# Case study: a nanobody against a DUF3888 domain-containing protein

The target is a DUF3888 domain-containing protein from Paenibacillus, and the binder is a nanobody. Residues are numbered sequentially along each chain as shown, not by an antibody scheme.

Target sequence: MIRKTIAIIFFGLLLLTPTTSAAPSEENEYSEALLTSLNPAIQNALAGYYGKPILYTEPKILMIERLHKGHLSFNVTVQVKTSVGLHNSRFGKETMTIIVTHDSQFVQKFHHEDQK

Starting nanobody sequence: QVQLQESGGGLVQPGGSLRLSCAASGDTSNIVAMGWYRQAPGHQRELVAVKYKGFPPYYTESVKGRFTISRDNARKMVYLQMNSLKPEDTAVYYCNADKRPPGSSGRELYFYWGQGTQVTVSS

Folding the sequences together gives this model.
Amino acid sequence: MIRKTIAIIFFGLLLLTPTTSAAPSEENEYSEALLTSLNPAIQNALAGYYGKPILYTEPKILMIERLHKGHLSFNVTVQVKTSVGLHNSRFGKETMTIIVTHDSQFVQKFHHEDQK
Amino acid sequence: QVQLQESGGGLVQPGGSLRLSCAASGDTSNIVAMGWYRQAPGHQRELVAVKYKGFPPYYTESVKGRFTISRDNARKMVYLQMNSLKPEDTAVYYCNADKRPPGSSGRELYFYWGQGTQVTVSS
């Protein structure tokens, strides 16, 4: 098995990349805790779009971006699924941006896509 | 780009009244809703009242019958009349405006926020 220099380089580079660890359950728990804490902002975004409270399912975080270097201010992109209309027959995929700071969370942007 | 400026907050006794005002300036075209949110220390920002174009106002349950939202489109103003105030109404109140950009087929909404005005109801 001769990939010595190349294999060592690939193997070494892979071993030097920072990501072989962290139990997936910890990252899943962080995401779930964040999503749980964002429920009021998600509800505000849905109410802002639909004009009334709407149930949602399958919340997930698509992106987290720090807004300013050195500040605890983040733009969190969240996606949820909805069903509305007569007999809950219209399905939506709802994408929103939520600004998260030390003491507040507020929705900034919302985008609706029809699903089915 | 919409700028929102709240006013009318202050200190009031339980059972008293306050009227909050919010002035919208800048590009106020395509505003489809205006409303009020509040945030008490240690709590998340919550919806208080919102008025959507073409619909009756919505109020959160804890303020129904006590608070009234109204708009003056000519002056680009929204108001929140707050009656029978309670200590639990103490919060920073934020004005909000929602714009639906043209060409989005109604699928996008942009949210604009004021800086907030303090309402304190002392017991």
């Amino acid at each position: 098995m001769i990939r010595k220099t190349i294999a060592i380089i690939f193997f070494g580079l892979l071993l030097l990349t920072p990501t072989t660890s962290a139990a997936p359950s910890e990252e899943n728990e962080y995401s779930e805790a964040l999503l749980t804490s964002l429920n009021p902002a998600i509800q505000n975004a849905l109410a802002g779009y639909y004009g009334k409270p709407i149930l949602y399912t399958e919340p997930k975080i698509l992106m987290i971006e720090r807004l300013h270097k050195g500040h605890l201010s983040f733009n969190v992109t969240v996606q949820v699924k909805t069903s509305v209309g007569l007999h809950n027959s219209r399905f939506g995929k709802e994408t929103m941006t939520i600004i998260v700071t030390h003491d507040s969370q507020f929705v900034q942007k919302f985008h609706h896509e029809d699903q089915k | 780009q919409v700028q929102l400026q709240e006013s009318g907050g202050g200190l009031v006794q339980p059972g008293g009244s306050l009227r909050l005002s919010c002035a919208a300036s800048g590009d106020t075209s395509n505003i489809v809703a205006m409303g009020w949110y509040r945030q008490a220390p240690g709590h998340q920002r919550e919806l208080v009242a919102v008025k959507y174009k073409g619909f009756p106002p919505y109020y959160t349950e804890s303020v129904k019958g006590r608070f009234t939202i109204s708009r003056d489109n000519a002056r680009k103003m929204v108001y929140l009349q707050m009656n029978s105030l309670k200590p639990e109404d103490t919060a920073v109140y934020y004005c909000n405006a929602d714009k639906r950009p043209p060409g989005s087929s109604g699928r996008e909404l942009y949210f604009y926020w004021g800086q907030g005005t303090q309402v304190t109801v002392s017991s």

Every structure and every binding outcome below was computed; none was measured.

1. The first edit is Y52->R, in CDR2. The Y52 side chain hydrogen-bonds to the backbone of the target's A47 and G48 and packs against G48 and G51. With arginine, predicted affinity increases by a large margin, and R52 enters the working design. Its side chain now hydrogen-bonds to the backbone of the target's Y49 and still packs against G51, while the binder's R45 gains a backbone hydrogen bond to N44. A long, polar side chain probably suits this stretch of exposed target backbone.

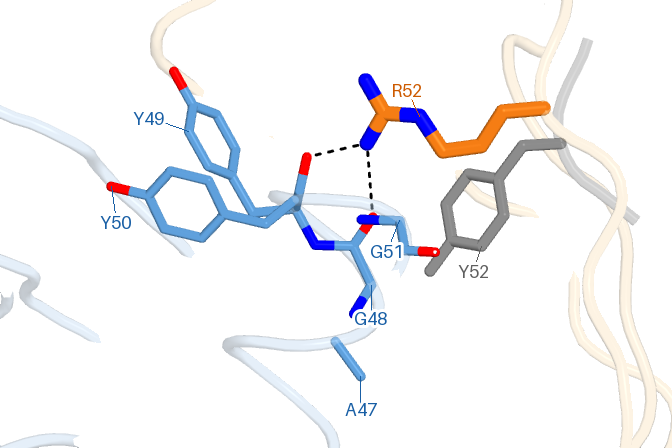
Y52->R beside the target's A47, G48, Y49, Y50 and G51, with the old side chain in gray, the new one in orange and the target's residues in blue. Here and below, any dashes link polar atoms that lie close in one sampled model; the text counts only contacts that most of the models share.

2. Three CDR3 edits come together: G106->F + R107->Q + L109->W. G106 makes a backbone hydrogen bond to the target's Y49. R107 pairs backbone to backbone with H112 and packs on it, and L109 packs on Y49 and pairs with F110 through the backbone. The predicted effect is a severe loss of binding, so the working design is kept. The modelling gives no dependable placement, so no new contacts can be read. Two bulky aromatic rings may crowd the loop, but the trio cannot be separated.

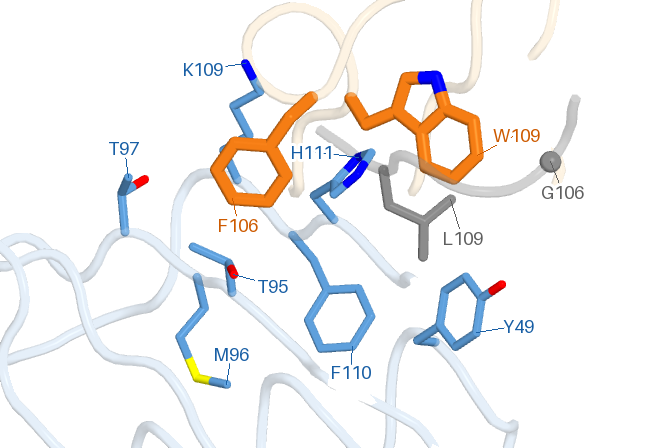
G106->F and L109->W, laid onto the earlier design's pose, near the target's Y49, K109, F110 and H111.

3. R107->A tests one of those positions alone. R107 pairs with the target's H112 through the backbone and rests its side chain on the same residue. Predicted binding is essentially unchanged, and R107 stays. A107 keeps the backbone pairing and loses the side-chain packing; R52 also loses its packing on G51. The likely inference is that the backbone matters more here than the side chain.

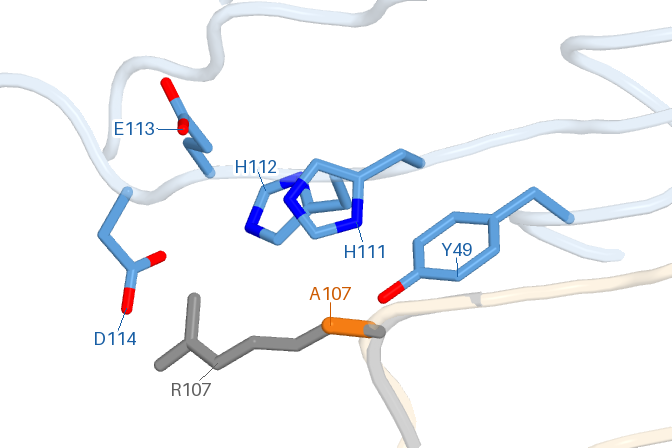
R107->A near the target's Y49, H111, H112, E113 and D114.

4. Next is Y110->K, also in CDR3, where Y110 packs on the target's K109 and hydrogen-bonds to it. The edit is predicted to impair binding, and Y110 is retained. K110 still packs on K109 but without the hydrogen bond. Elsewhere, R52 gains packing on Y49, and G106 loses its backbone hydrogen bond to Y49. Setting one positive charge against another is a plausible cause.

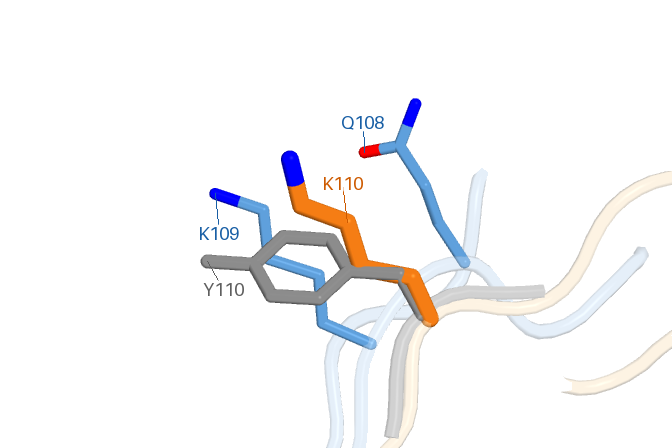
Y110->K facing the target's Q108 and K109.

5. This step joins Y58->E + R107->W + F111->Q. Y58, in CDR2, packs on the target's K52 and P53, and R107 pairs with and packs on H112. F111, in CDR3, lies against A45, G48, V107, Q108, K109 and F110, and pairs with Q108 through the backbone. Predicted affinity is far lower, and none of the three is adopted. No reliable complex is modelled, so the new contacts are unknown. Replacing a broad aromatic contact with polar glutamine may contribute, but the blame cannot be assigned.

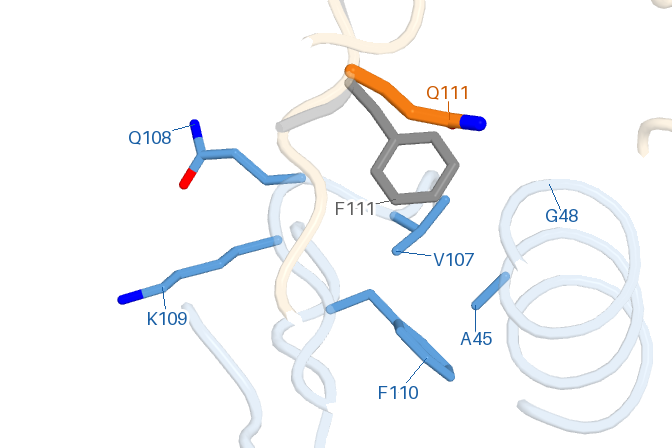
F111->Q, laid onto the earlier design's pose, among the target's A45, G48, V107, Q108, K109 and F110.

6. The edits are R52->K + R107->K + F111->L. R52 hydrogen-bonds to the backbone of the target's Y49 and packs on G51; R107 and F111 make the contacts just described. The modelled interface deteriorates, and the working design stands. K52 keeps its hydrogen bond and gains packing on Y49, and K107 keeps its H112 contacts and adds a salt bridge with D114. L111 keeps its backbone pairing but packs only on V107 and Q108. Small contacts also shift elsewhere. The smaller leucine perhaps covers too little surface, though the edits are not isolated.

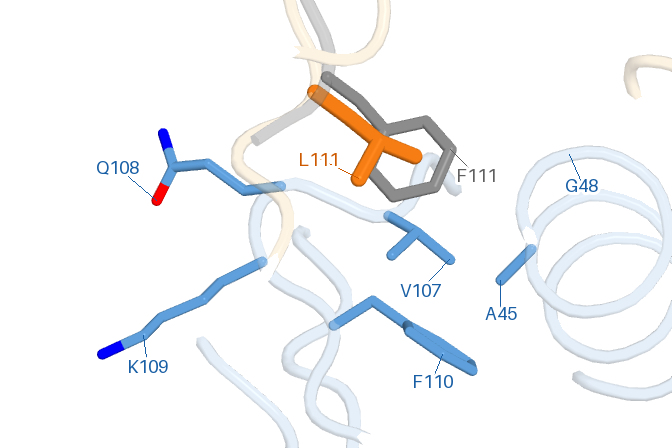
F111->L among the target's A45, G48, V107, Q108, K109 and F110.

7. L109->Y is made alone. L109 packs on the target's Y49 and pairs with F110 through the backbone. Predicted binding is sharply reduced, and leucine remains. The model offers no trustworthy position for Y109. Because nothing else changes, the loss belongs to this edit; the bulk of the aromatic ring is a likely reason.

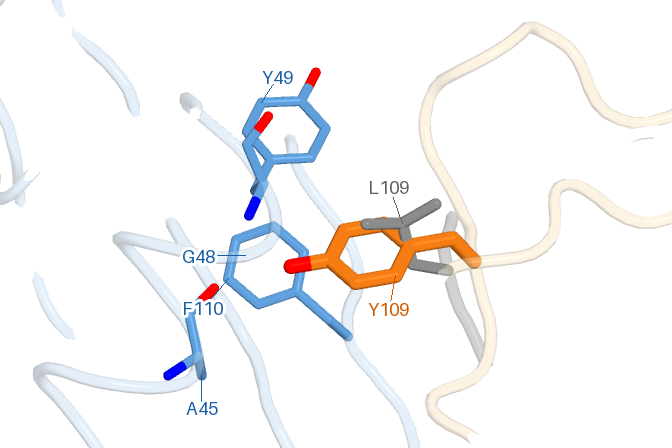
L109->Y near the target's A45, G48, Y49 and F110.

8. Two edits are paired: Y58->F + E108->D. Y58 packs on the target's K52 and P53, while E108, in CDR3, hydrogen-bonds to H111 and packs on it. Predicted affinity is higher, and both edits join the working design. F58 packs on P53 only, and D108 keeps the hydrogen bond without the packing. R107, Y110 and F111 each lose a contact too, so the contacts do not explain the gain, nor does this step show which edit brings it.

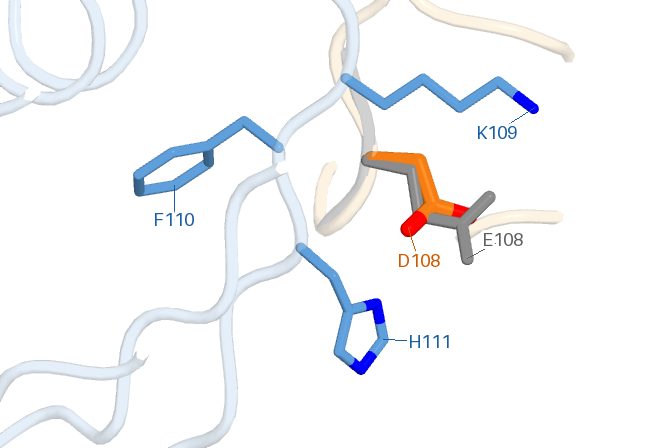
E108->D near the target's K109, F110 and H111.

9. The pair F58->W + L109->Y follows. F58 packs on the target's P53; L109 packs on G48 and Y49 and pairs with F110 through the backbone. The pair is predicted to impair binding severely, and it is dropped. Again there is no dependable complex to inspect. L109->Y had the same result alone, so it may account for the loss, which leaves W58 unjudged.

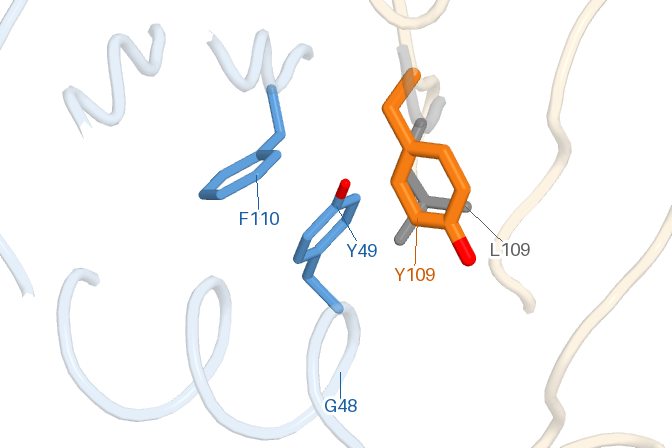
L109->Y near the target's G48, Y49 and F110.

10. D98->N is at the start of CDR3, where D98 makes only a slight contact with the target's G48. Predicted binding is improved, and N98 is carried forward. Its own contact is still slight. Elsewhere, V50 gains packing on G51, R52 on Y50 and F58 on K52, while L109 loses G48. The edit removes a negative charge, but its direct contact does not explain the gain.

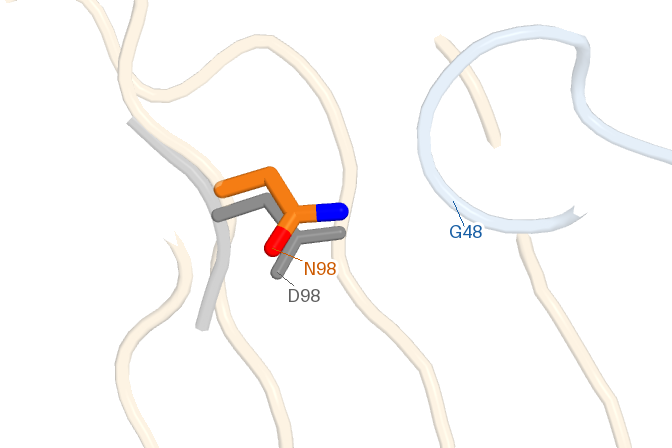
D98->N beside the target's G48.

11. R107->K swaps one positive side chain for another. R107 pairs with the target's H112 through the backbone, packs on it and forms a salt bridge with D114. Predicted affinity barely moves, and arginine is kept. K107 reproduces all of these contacts, as expected from its shared charge and similar length.

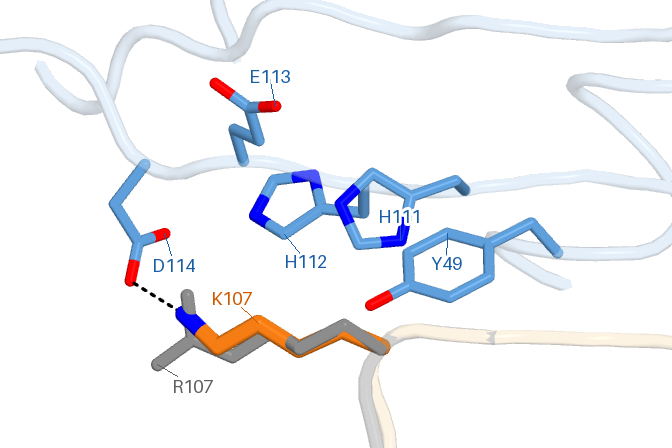
R107->K near the target's Y49, H111, H112, E113 and D114.

12. Serine is placed at three CDR3 positions: N98->S + D108->S + F111->S. N98 lightly contacts the target's G48 and D108 hydrogen-bonds to H111. F111 packs on A45, G48, V107 and Q108, with backbone pairing to Q108. The modelled interface deteriorates greatly, and all three edits are discarded. S98 and S108 keep their contacts, and the Y37 side chain gains a hydrogen bond to the backbone of N44. S111 keeps its pairing but packs only on V107. Lost nonpolar surface at 111 is a reasonable suspect, not an isolated cause.

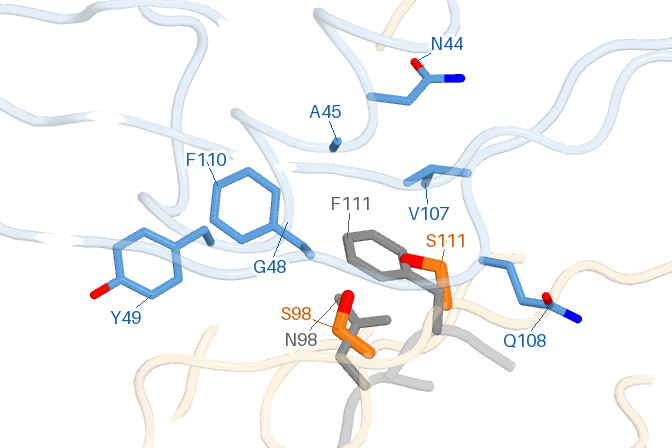
N98->S and F111->S among the target's N44, A45, G48, Y49, V107, Q108 and F110.

13. L109->P returns to a single position. L109 packs on the target's Y49 and pairs with F110 through the backbone. Predicted affinity decreases drastically, and the working design keeps L109. No reliable placement is available for the variant. Proline's ring restricts the backbone, which may disturb a residue that relies on backbone pairing.

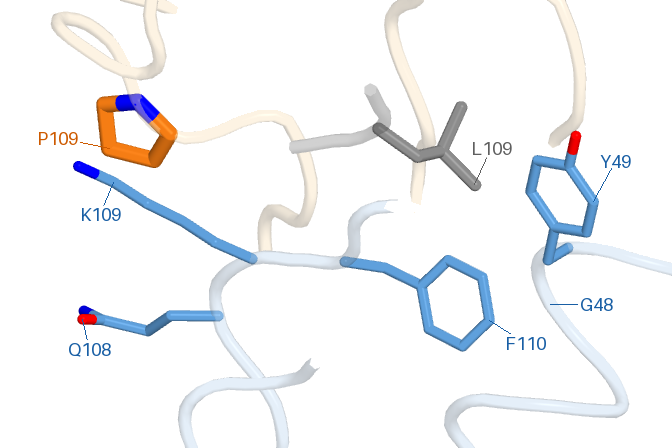
L109->P, laid onto the earlier design's pose, near the target's G48, Y49, Q108, K109 and F110.

14. Three edits are combined: V50->T + F55->R + Y110->D. In CDR2, V50 packs on the target's G51 and F55 has no lasting target contact; in CDR3, Y110 packs on K109. The trio is predicted to improve binding, and all three edits are carried forward. T50 still packs on G51, R55 has no steady contact, and D110 forms a salt bridge with K109. R52 loses its hydrogen bond to the backbone of Y49. Opposite charges at 110 and K109 may help, but the edits' shares are unknown.

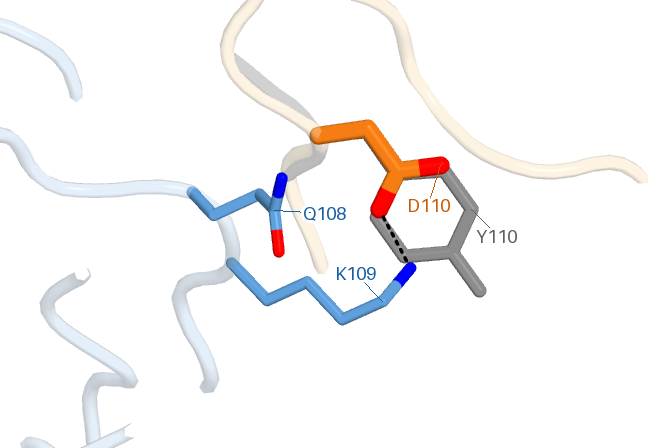
Y110->D facing the target's Q108 and K109.

15. L109->E puts an acid where L109 packs on the target's Y49 and pairs with F110 through the backbone. Predicted binding is about the same, so leucine stays. E109 keeps both contacts. Nearby, the R52 side chain moves its hydrogen bonding from the backbone of Y50 to that of G48 and Y49 and loses its packing on Y50, while R55 now hydrogen-bonds to the backbone of Y50. Position 109 seems to accept a polar side chain without a bulky ring.

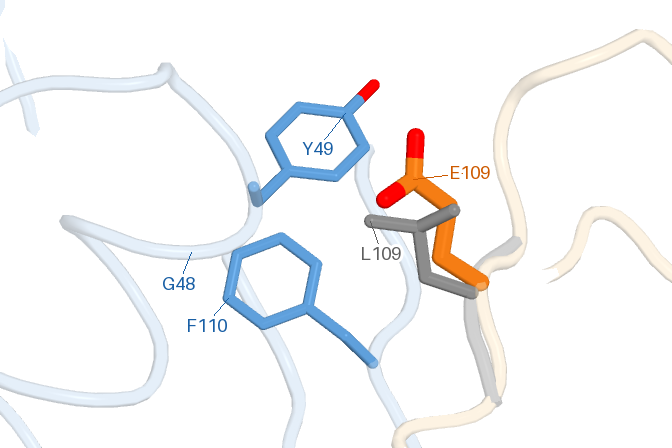
L109->E near the target's G48, Y49 and F110.

16. The next trio is N98->Y + R107->K + F111->A. N98 touches the target's G48 lightly, R107 pairs with and packs on H112, and F111 packs on A45, G48, V107 and Q108 and pairs with Q108. Predicted affinity is much lower, and the trio is rejected. Y98 hydrogen-bonds through its side chain to the backbone of N44 and packs on G48 and V107. K107 adds a salt bridge with D114. A111 keeps V107, Q108 and its pairing but loses A45 and G48. R52 and R55 also shift their contacts. Since R107->K was neutral alone, suspicion falls on the other two edits, perhaps on alanine's small size.

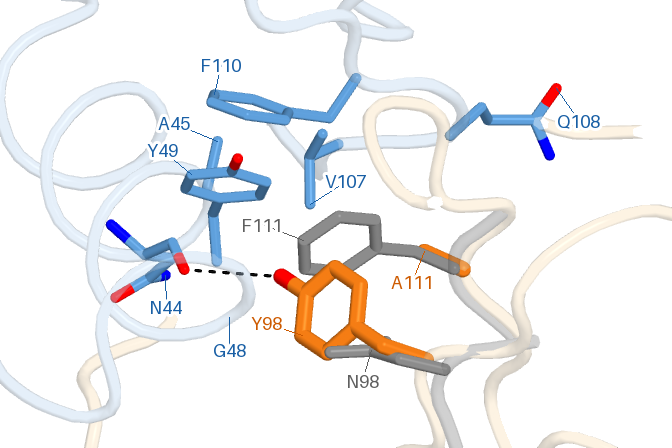
N98->Y and F111->A among the target's N44, A45, G48, Y49, V107, Q108 and F110.

17. F58->Y + N98->H + F111->Y are tried together. F58 packs on the target's K52 and P53; N98 and F111 make the contacts given in the previous step. Binding is predicted to be far weaker, and the working design does not change. Y58 keeps its contacts. H98 packs on G48 and hydrogen-bonds to its backbone, and Y111 keeps the earlier contacts while adding F110 and side-chain hydrogen bonds to the backbone of A45 and Y49. R52 gains a hydrogen bond to the backbone of Y49 but loses packing on Y50 and G51. The richer contacts at 98 and 111 leave the loss unexplained.

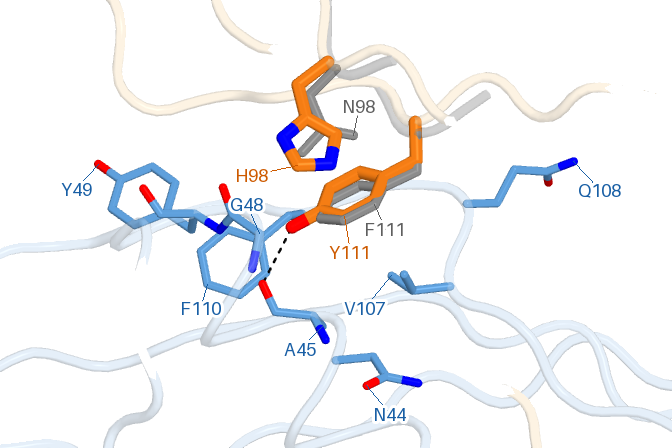
N98->H and F111->Y among the target's N44, A45, G48, Y49, V107, Q108 and F110.

18. F58->Y is now made alone, at the CDR2 position that packs on the target's K52 and P53. The predicted outcome is level with the working design, which keeps F58. Y58 makes the same contacts, so the added hydroxyl appears to matter little. The previous step's loss therefore more likely comes from its other edits, or from the combination.

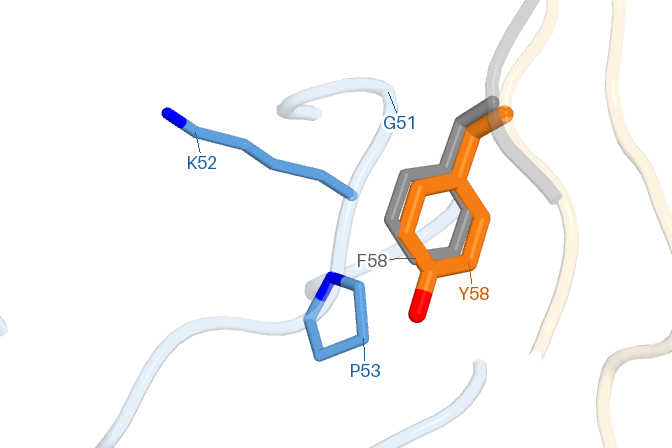
F58->Y near the target's G51, K52 and P53.

19. D108->P + D110->N alter two acids in CDR3. D108 hydrogen-bonds to the target's H111, and D110 forms a salt bridge with K109. Predicted binding is greatly reduced, and both acids stay. P108 makes only slight contact with F110 and H111, and N110 with Q108 and K109. R107 loses its backbone pairing with H112, while R52 and F111 each gain a contact. The lost polar and charged interactions offer a likely reason, though the two edits cannot be told apart.

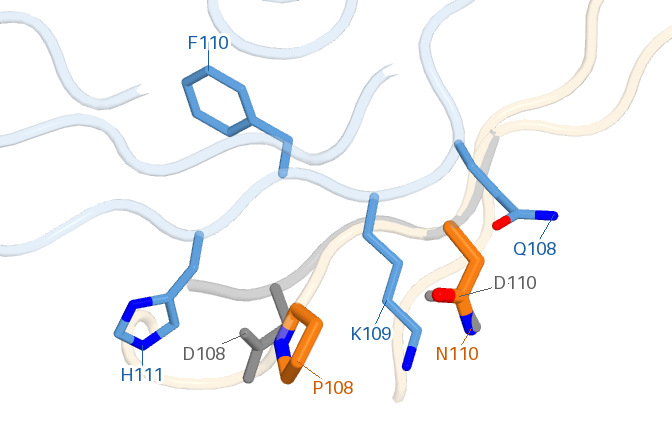
D108->P and D110->N near the target's Q108, K109, F110 and H111.

The best design overall is the one reached at step 14. It carries V50->T, Y52->R, F55->R, Y58->F, D98->N, E108->D and Y110->D, and its predicted affinity is far higher than the starting nanobody's.

Final nanobody sequence: QVQLQESGGGLVQPGGSLRLSCAASGDTSNIVAMGWYRQAPGHQRELVATKRKGRPPFYTESVKGRFTISRDNARKMVYLQMNSLKPEDTAVYYCNANKRPPGSSGRDLDFYWGQGTQVTVSS

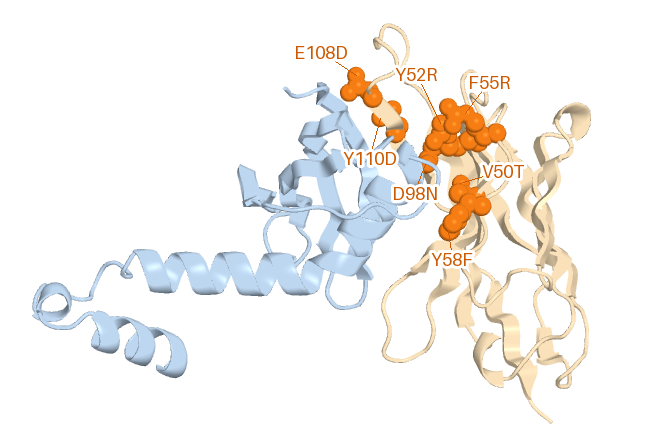
The whole final complex, with the target in pale blue, the binder in pale orange and the side chains that differ from the start as orange spheres.

**What this target wants from a binder**

The predictions favor a CDR3 that runs along the target's strand from V107 to H112, pairing through the backbone at 107, 109 and 111. Position 111 carries the broadest contact, against A45, G48, V107 and Q108, and favors phenylalanine: leucine, glutamine, serine, alanine and tyrosine all appear in weaker variants, though always alongside other edits. Position 109 favors leucine and tolerates glutamate; tyrosine and proline each fail alone, so bulky rings and proline are best avoided. At 107 the side chain is flexible, since alanine and lysine both match arginine.

Charge appears to matter beside K109. Lysine at 110 does worse alone, while aspartate there belongs to an improved trio. An acid at 108 keeps a hydrogen bond to H111, and aspartate there came in with a gain shared with F58. Asparagine at 98 is predicted to beat aspartate, for reasons the contacts leave open.

In CDR2, arginine at 52 gives a large predicted gain by reaching the backbone around Y49 and Y50. Position 58 wants an aromatic ring against K52 and P53, and phenylalanine and tyrosine serve equally well. The effects of T50 and R55 remain unseparated. Framework residues Y37, Q44, R45 and W113 also touch the target, at N44, P40, Q105, F106 and V107; they were never varied, so keeping them is the cautious choice.